The target is a hydrophobin from Hymenoscyphus: MKHTIFLITTLAAWASASKQYCNTGTDGDGSCEKQGWNTFCCMNNPNEPDFQITRTVLDTSNAPNGFDNCGPGNNGKVSCCDPKEK

The starting binder is a nanobody, numbered sequentially along its chain: QVQLVESGGGSVQAGGSLRLSCAASGYTSYINIYGWFRQAPGKEREGVAALNRYLGSTYYADSVKGRFTVSLDNAKNTVYLQMNSLKPEDTALYYCAAVQGGIEPTLDEEDYDYWGQGTQVTVSA

Folding the sequences together gives this model.
Amino acid sequence: MKHTIFLITTLAAWASASKQYCNTGTDGDGSCEKQGWNTFCCMNNPNEPDFQITRTVLDTSNAPNGFDNCGPGNNGKVSCCDPKEK
Amino acid sequence: QVQLVESGGGSVQAGGSLRLSCAASGYTSYINIYGWFRQAPGKEREGVAALNRYLGSTYYADSVKGRFTVSLDNAKNTVYLQMNSLKPEDTALYYCAAVQGGIEPTLDEEDYDYWGQGTQVTVSA
């Protein structure tokens, strides 16, 4: 009798650290800061005047009111970034 | 930008107590860690106490453990250093400092992003 060996491969989903266009900061619920980061509003739009800082988004978060959108037209996402990223 | 202003310094006899205050202003929600440093005449500046405002953890220099307590009033954006059982060796210019981001309360001054101007503490024998 042939033994069939099933290889179970788990692919660790790498969190894709994507760069986005962020403001200078926004209020959050403190969850970013508890991870040693800060809270920013970030979007994919390079043409928004107050969103000129390119940052790596490390996690998502919420505003103090519990919503996760921010910025003009609610087109931004409340995001955790390392304030000391170069 | 963040500004830090210390107050509460003065002269006291050995064995006495003082409470220093550090009023933080500007965008203080970005400050994760507050620290107190001191510099005696002719010595290098040294870390005294630090606090993570979001996790509540603290760290103290061995020379002040059990005598000094760092605390925070979030509503007033004010950090305190309660100094008890003061000794002449505690005589120094005391600085408040702050770190943007980070987790560990640190006494390494090179980690600190913002600095106050200092308040003088003088402990006489």

The site runs from loop residues Thr24 to Asp27 and Gly30 of the target, through helical Glu33 to Gln35, to Gly36, Trp37 and the strand residue Asn38, with Pro83 and Lys84 alongside. All three nanobody loops, CDR1, CDR2 and CDR3, reach it. Every structure here is predicted, and every effect on binding is computed from those models rather than measured. Substituted residues are always the nanobody's, and the partners they touch are the target's.

What happens with tyrosine in place of Ser29 and serine in place of Tyr30 in CDR1, plus glutamate in place of Asp111 in CDR3? Ser29 grazes the target's Asp27 and Glu33, Tyr30 lies against Gly25 and Asn38 and hydrogen-bonds to Thr26 and Asn38, and Asp111 hardly reaches Lys84. The modelled interface improves, and all three are carried forward. Tyr29 rests on Asp27, Gly28 and Glu33, bonding to Glu33 and the Gly28 and Gly30 backbones, which may explain the gain. Ser30 keeps the backbone bond to Asn38, and Glu111 stays peripheral. The nanobody's Gly101 gains a backbone bond to Asn38, while its Gln100 loses one to Lys84.

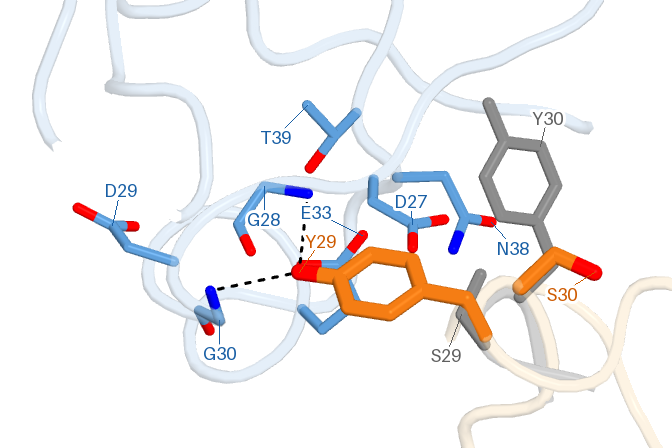
Tyr29 and Ser30 near the target's Asp27, Glu33 and Asn38, with old side chains gray, new ones orange and target residues blue. In every panel, a dashed line is a polar contact in that particular model; the discussion ignores those that don't recur across predictions.

How about serine in place of that Tyr29, with isoleucine in place of Asn32? Asn32, in CDR1, touches the target's Glu33 and hydrogen-bonds to Asn38 and the Glu33 and Trp37 backbones. This variant is a poorer predicted binder. Ser29 bonds only to Asp27, and Ile32 meets Glu33 and Gly36 without hydrogen bonds. Losing the ring, the amide or both could be responsible.

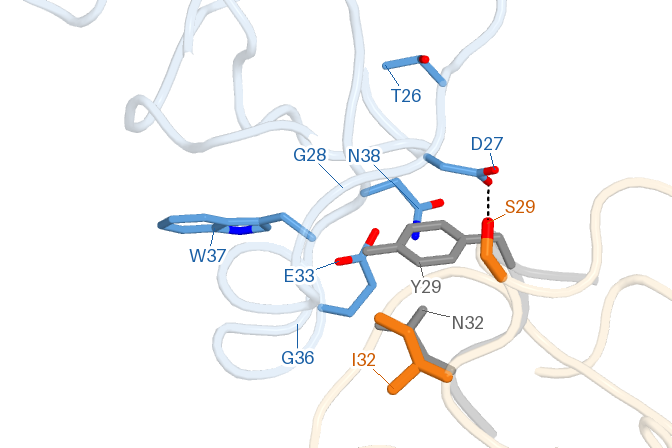
Ser29 and Ile32 with the target's Asp27, Glu33 and Asn38.

What of alanine in place of Ser57 in CDR2 and asparagine in place of Gln100 in CDR3? Ser57 has no lasting partner, while Gln100 leans on the target's Pro83. The pair is favored by the calculation and joins the best design so far. Ala57 stays clear of the target and Asn100 still meets Pro83, so the contacts leave the gain unexplained.

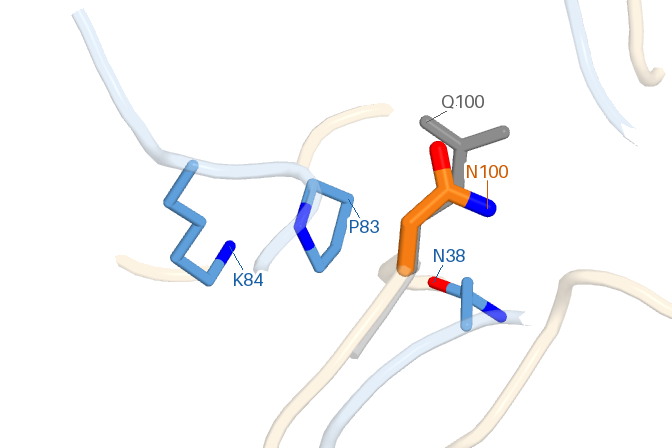
Asparagine at position 100 beside the target's Pro83 and Lys84.

Suppose we put proline in place of Asn32, phenylalanine in place of Tyr54 and tyrosine in place of Gly102? Asn32 makes its three hydrogen bonds, Tyr54 in CDR2 covers the target's Gly30 and Glu33, and Gly102 in CDR3 bonds backbone to backbone with Gly36. The calculation strongly disfavors this variant and finds no reliable pose. Proline cannot supply the amide's bonds, though any of the three may contribute.

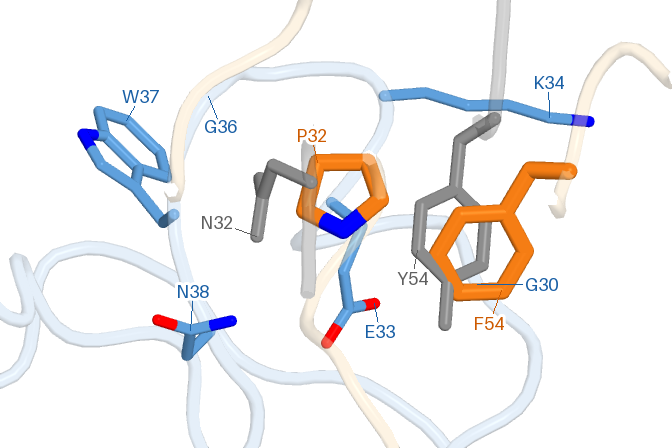
Phe54 and Pro32 near the target's Gly30, Glu33 and Asn38.

And proline in place of Gly102, with glycine in place of Ile103? Gly102 pairs with the target's Gly36, and Ile103 sits against Gln35 and Gly36. The modelled interface deteriorates sharply, leaving no trustworthy placement. Proline has no backbone NH and glycine no side chain, so both bonding and packing may suffer.

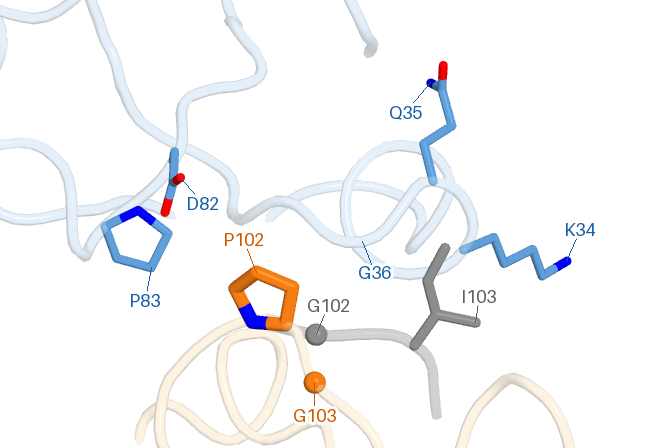
Pro102 and Gly103 by the target's Gln35 and Gly36.

What follows from glutamine in place of Tyr27, histidine in place of Tyr29 and isoleucine in place of Asn32? Tyr27, in CDR1, lies on the target's Gly25 and Thr26 and bonds to Thr26 and Asp27, Tyr29 covers Asp27, Gly28 and Glu33, and Asn32 links Glu33, Trp37 and Asn38. The set is predicted to be highly deleterious. No convincing complex forms, perhaps because three CDR1 contacts change at once.

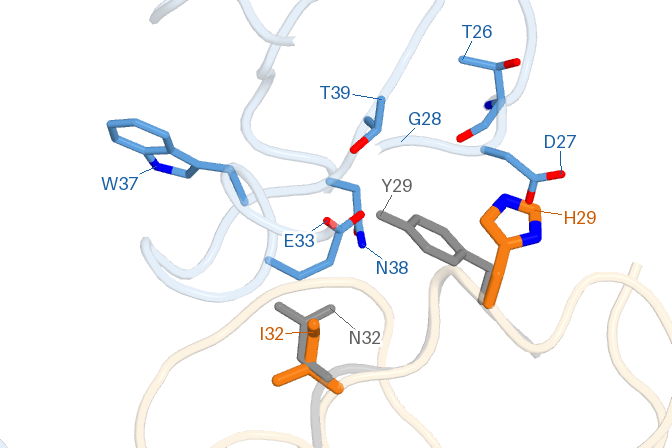
His29 and Ile32 near the target's Asp27, Glu33 and Asn38.

How does the design respond to glutamine in place of Asn32 and phenylalanine in place of Ile103? Asn32 bonds to the target's Glu33, Trp37 and Asn38, and Ile103 rests on Gln35 and Gly36. These are expected to hurt badly, and the pose becomes uncertain. Glutamine keeps the amide but may overreach its partners, and the ring may be too bulky.

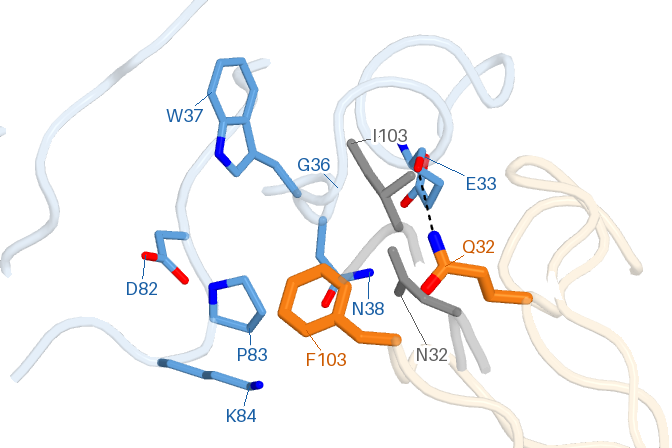
Gln32 and Phe103 with the target's Glu33, Gly36 and Asn38.

What about phenylalanine in place of Tyr29 and isoleucine in place of Leu55? Tyr29 both packs and hydrogen-bonds around the target's Asp27 to Glu33, while Leu55 in CDR2 touches Lys34. The pair is predicted to be neutral and is not kept. Phe29 loses the hydrogen bonds but retains the packing, and Ile55 still meets Lys34. The ring thus seems to matter more than its hydroxyl.

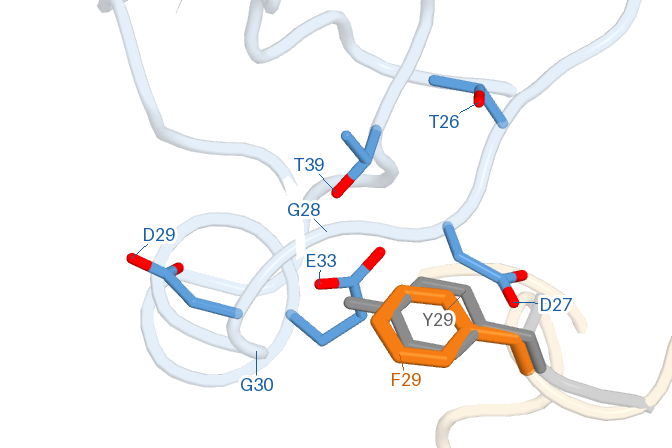
Phenylalanine at position 29 near the target's Asp27, Gly28 and Glu33.

What do isoleucine in place of Ser30 and leucine in place of Asn100 do? Ser30 bonds through its backbone to the target's Asn38, and Asn100 touches Pro83. The result is a much poorer predicted binder. Both contacts survive, and Ile30 adds packing on Asn38, but the nanobody's Tyr27 loses its hold on Thr26 and its bond to the Asp27 backbone. The branched side chain may unsettle CDR1, though Leu100 could share the blame.

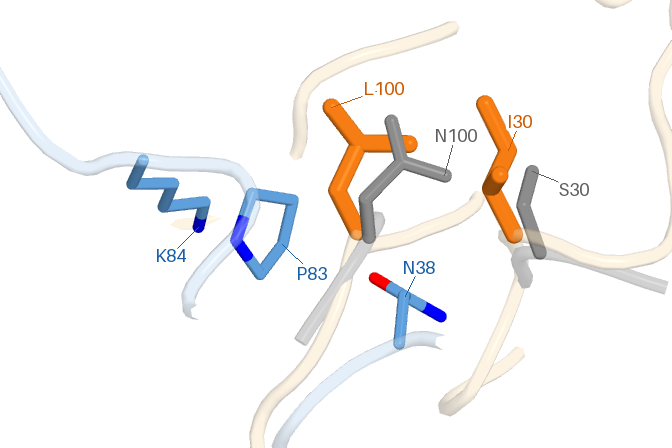
Leu100 and Ile30 with the target's Asn38, Pro83 and Lys84.

What if we use histidine in place of Gly101 and serine in place of Ile103? Gly101 makes a backbone bond to the target's Asn38, and Ile103 covers Gln35 and Gly36. This variant is heavily disfavored by the calculation, with no dependable pose. Histidine may crowd the close backbone approach, while serine offers little nonpolar surface.

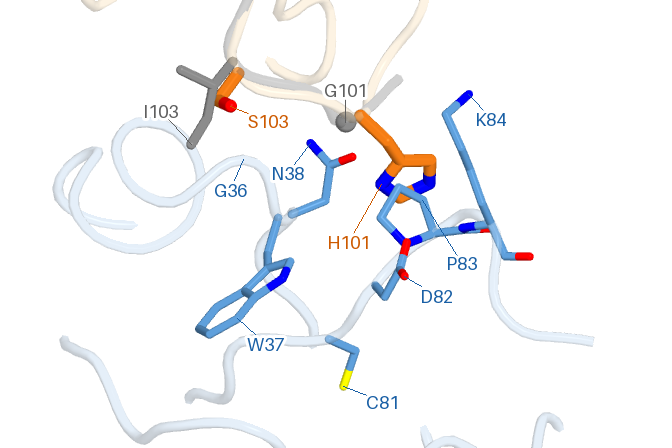
His101 and Ser103, laid onto the earlier pose, near the target's Gly36 and Asn38.

How do glycine in place of Tyr27 and histidine in place of Asn32 fare? Tyr27 spans the target's Gly25 to Asp27, and Asn32 holds its three polar partners. The modelled interface deteriorates severely and the placement is unresolved. Glycine leaves nothing to pack, and histidine, though polar, probably cannot reproduce asparagine's geometry.

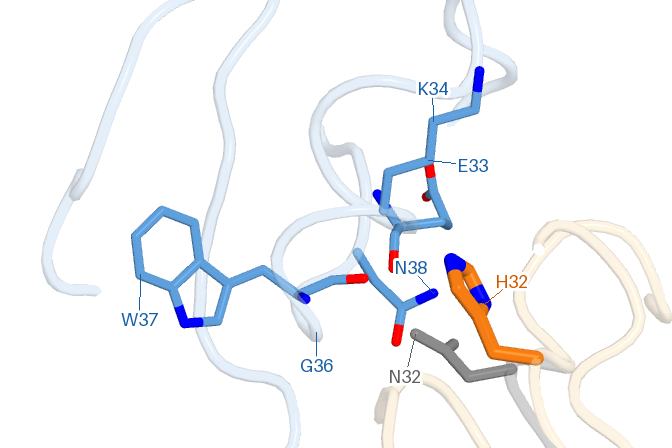
His32, laid onto the earlier pose, with the target's Glu33, Trp37 and Asn38.

And serine in place of Tyr29, with phenylalanine in place of Asn32? Both original side chains engage the target's Glu33, with Tyr29 also on Asp27 and Asn32 on Trp37 and Asn38. The substitutions are expected to hurt greatly, and no credible pose emerges. Serine here kept a pose alongside Ile32, which suggests that a ring at position 32 is harder to accommodate.

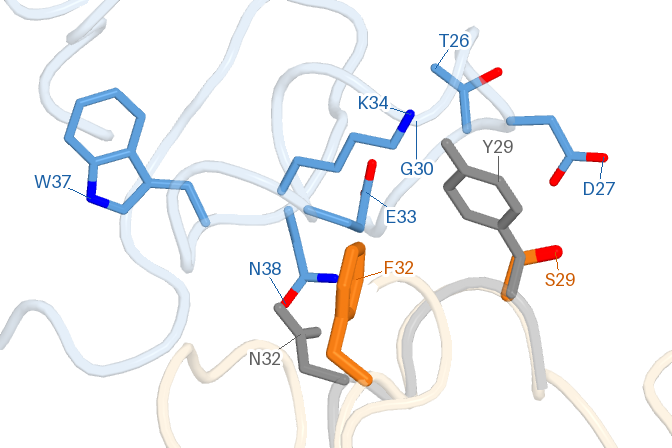
Ser29 and Phe32, laid onto the earlier pose, near the target's Asp27, Glu33 and Asn38.

What comes of aspartate in place of Asn32 and glutamate in place of Tyr54? Asn32 bonds to the backbone of the target's Glu33, and Tyr54 lies on that residue and Gly30. The pair is predicted to be strongly deleterious, without a settled pose. Two new negative charges near Glu33 plausibly repel it.

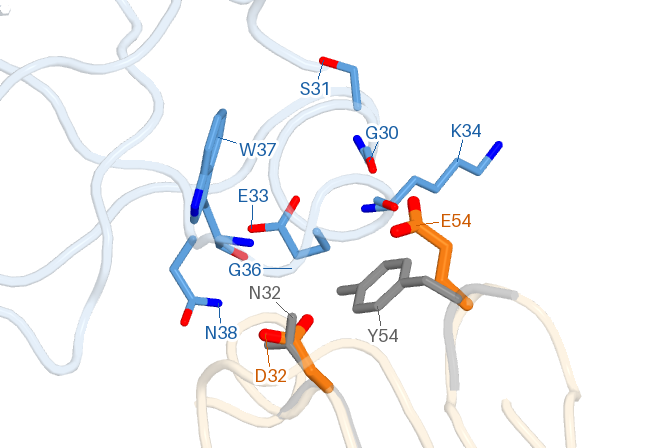
Asp32 and Glu54, laid onto the earlier pose, by the target's Gly30, Glu33 and Asn38.

What about methionine in place of Tyr27 and lysine in place of Arg53? Tyr27 packs and hydrogen-bonds along the target's Gly25 to Asp27, while Arg53 in CDR2 has no consistent contact. This is a better predicted binder and becomes the best design so far. Met27 touches only Gly25, and Lys53 stays off the target. The nanobody's Tyr29 picks up Thr26 but lets go of Gly28 and Gly30. CDR1 may seat differently, but the contacts do not readily explain the gain.

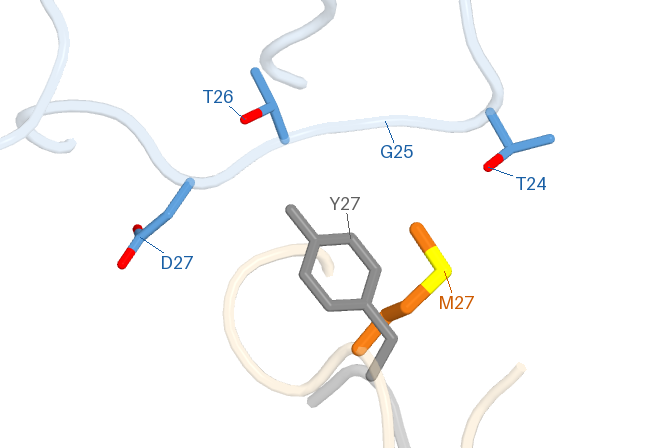
Methionine at position 27 beside the target's Gly25, Thr26 and Asp27.

Suppose we have aspartate in place of Asn32 and threonine in place of Asn100? Asn32 still joins the target's Glu33, Trp37 and Asn38, and Asn100 rests on Pro83. The calculation strongly disfavors the pair and cannot place the nanobody with confidence. Aspartate matches asparagine's shape but lacks its donor NH2, a likely cause, though threonine's part is unknown.

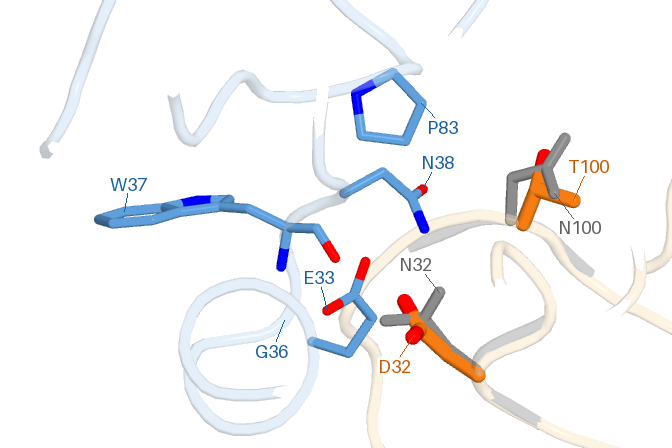
Asp32 and Thr100, laid onto the earlier pose, with the target's Glu33, Asn38 and Pro83.

What happens with glutamine in place of Met27 and tryptophan in place of Asn32? Met27 touches the target's Gly25, and Asn32 sits among Glu33, Trp37 and Asn38. The variant is a far poorer predicted binder, with no reliable pose. Tryptophan is probably too large for a spot that suits a short amide.

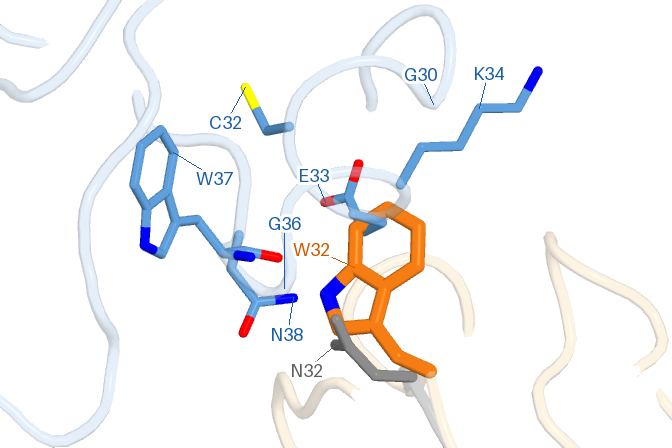
Trp32, laid onto the earlier pose, near the target's Glu33, Trp37 and Asn38.

How about isoleucine in place of Gly102 and valine in place of Ile103? The original pair meets the target's Gly36 and Gln35 through a backbone bond and side-chain packing. The modelled interface deteriorates markedly, and its geometry is left in doubt. A branched residue may strain a loop conformation that glycine allows, and valine has less reach.

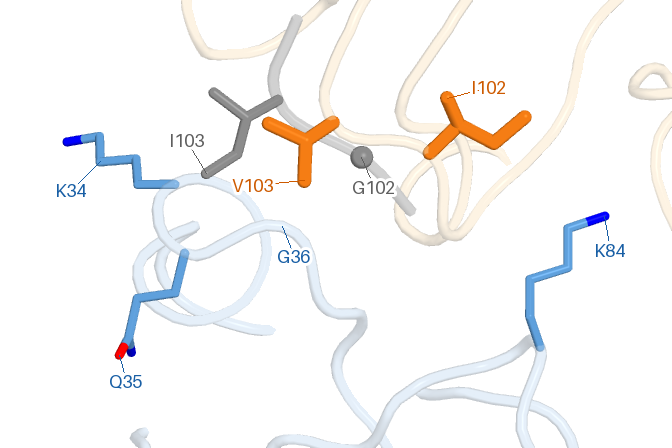
Val103 and Ile102 by the target's Gln35 and Gly36.

What of arginine in place of Ser30 and glutamine in place of Gly102? These residues make backbone bonds to the target's Asn38 and Gly36, respectively. The pair is expected to hurt considerably. Both bonds persist and Arg30 adds one to the Thr24 backbone, while the nanobody's Met27 leaves Gly25. That small loss hardly explains so large a drop, though added bulk may impair the fit.

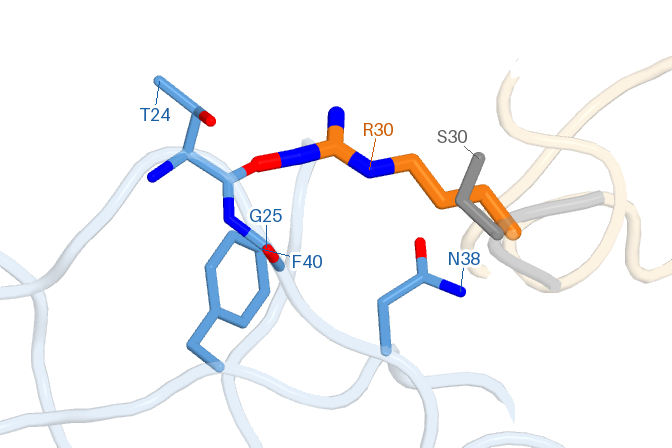
Arginine at position 30 near the target's Thr24, Gly25 and Asn38.

And arginine in place of Val99 in CDR3, with tyrosine in place of Gly102? Val99 just brushes the target's Lys84, and Gly102 pairs with Gly36. This is predicted to be very deleterious. Tyr102 keeps the backbone bond, but the pose shifts, pulling the nanobody's Tyr54 off Gly30 and Leu55 off Lys34. Arg99 lies near Lys84, so charge repulsion may compound the ring's bulk.

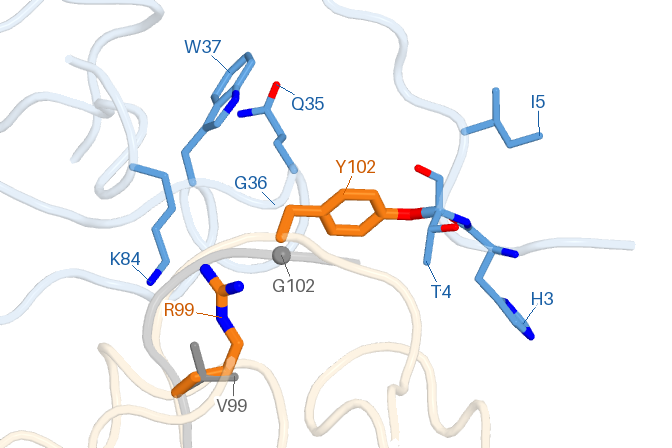
Tyr102 and Arg99, with the old binder laid onto the new pose, near the target's Gly36 and Lys84.

The best design overall carries Met27, Tyr29, Ser30, Lys53, Ala57, Asn100 and Glu111. It is a far better predicted binder than the start, with a confidently modelled interface. Its sequence is: QVQLVESGGGSVQAGGSLRLSCAASGMTYSINIYGWFRQAPGKEREGVAALNKYLGATYYADSVKGRFTVSLDNAKNTVYLQMNSLKPEDTALYYCAAVNGGIEPTLDEEEYDYWGQGTQVTVSA

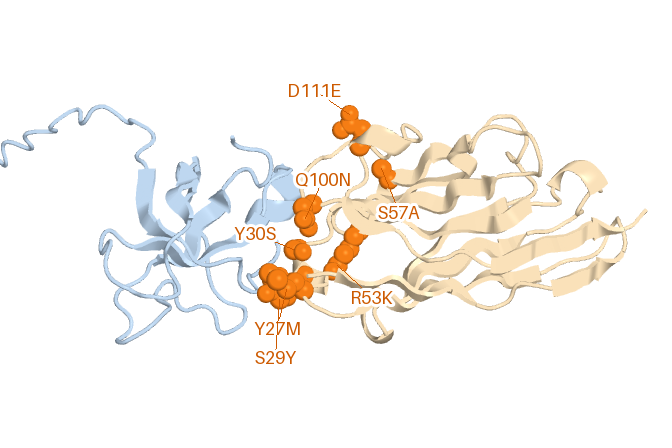
The final complex, with the target pale blue, the binder pale orange and side chains that differ from the start as orange spheres.

The predictions favor a binder that holds the target's Glu33 to Asn38 stretch with a short amide and a closely approaching backbone. Asn32 bonds to the target's Glu33, Trp37 and Asn38, the backbones of Ser30 and Gly101 also engage Asn38, and Gly102 pairs with Gly36 while Ile103 covers Gln35 and Gly36. Every variant altering position 32, 101, 102 or 103 is disfavored, though always with other substitutions present.

Around that core, the models favor an aromatic ring at 29, with or without a hydroxyl, and methionine at 27 against the target's Gly25. They retain Tyr54 on the target's Gly30 and Glu33, leucine or isoleucine at 55 against Lys34, Asn100 on Pro83, and Asp113 in a salt bridge with Lys84. They argue against replacing the two CDR3 glycines, putting isoleucine or arginine at 30, and bringing negative charge toward the target's Glu33 or positive charge toward its Lys84.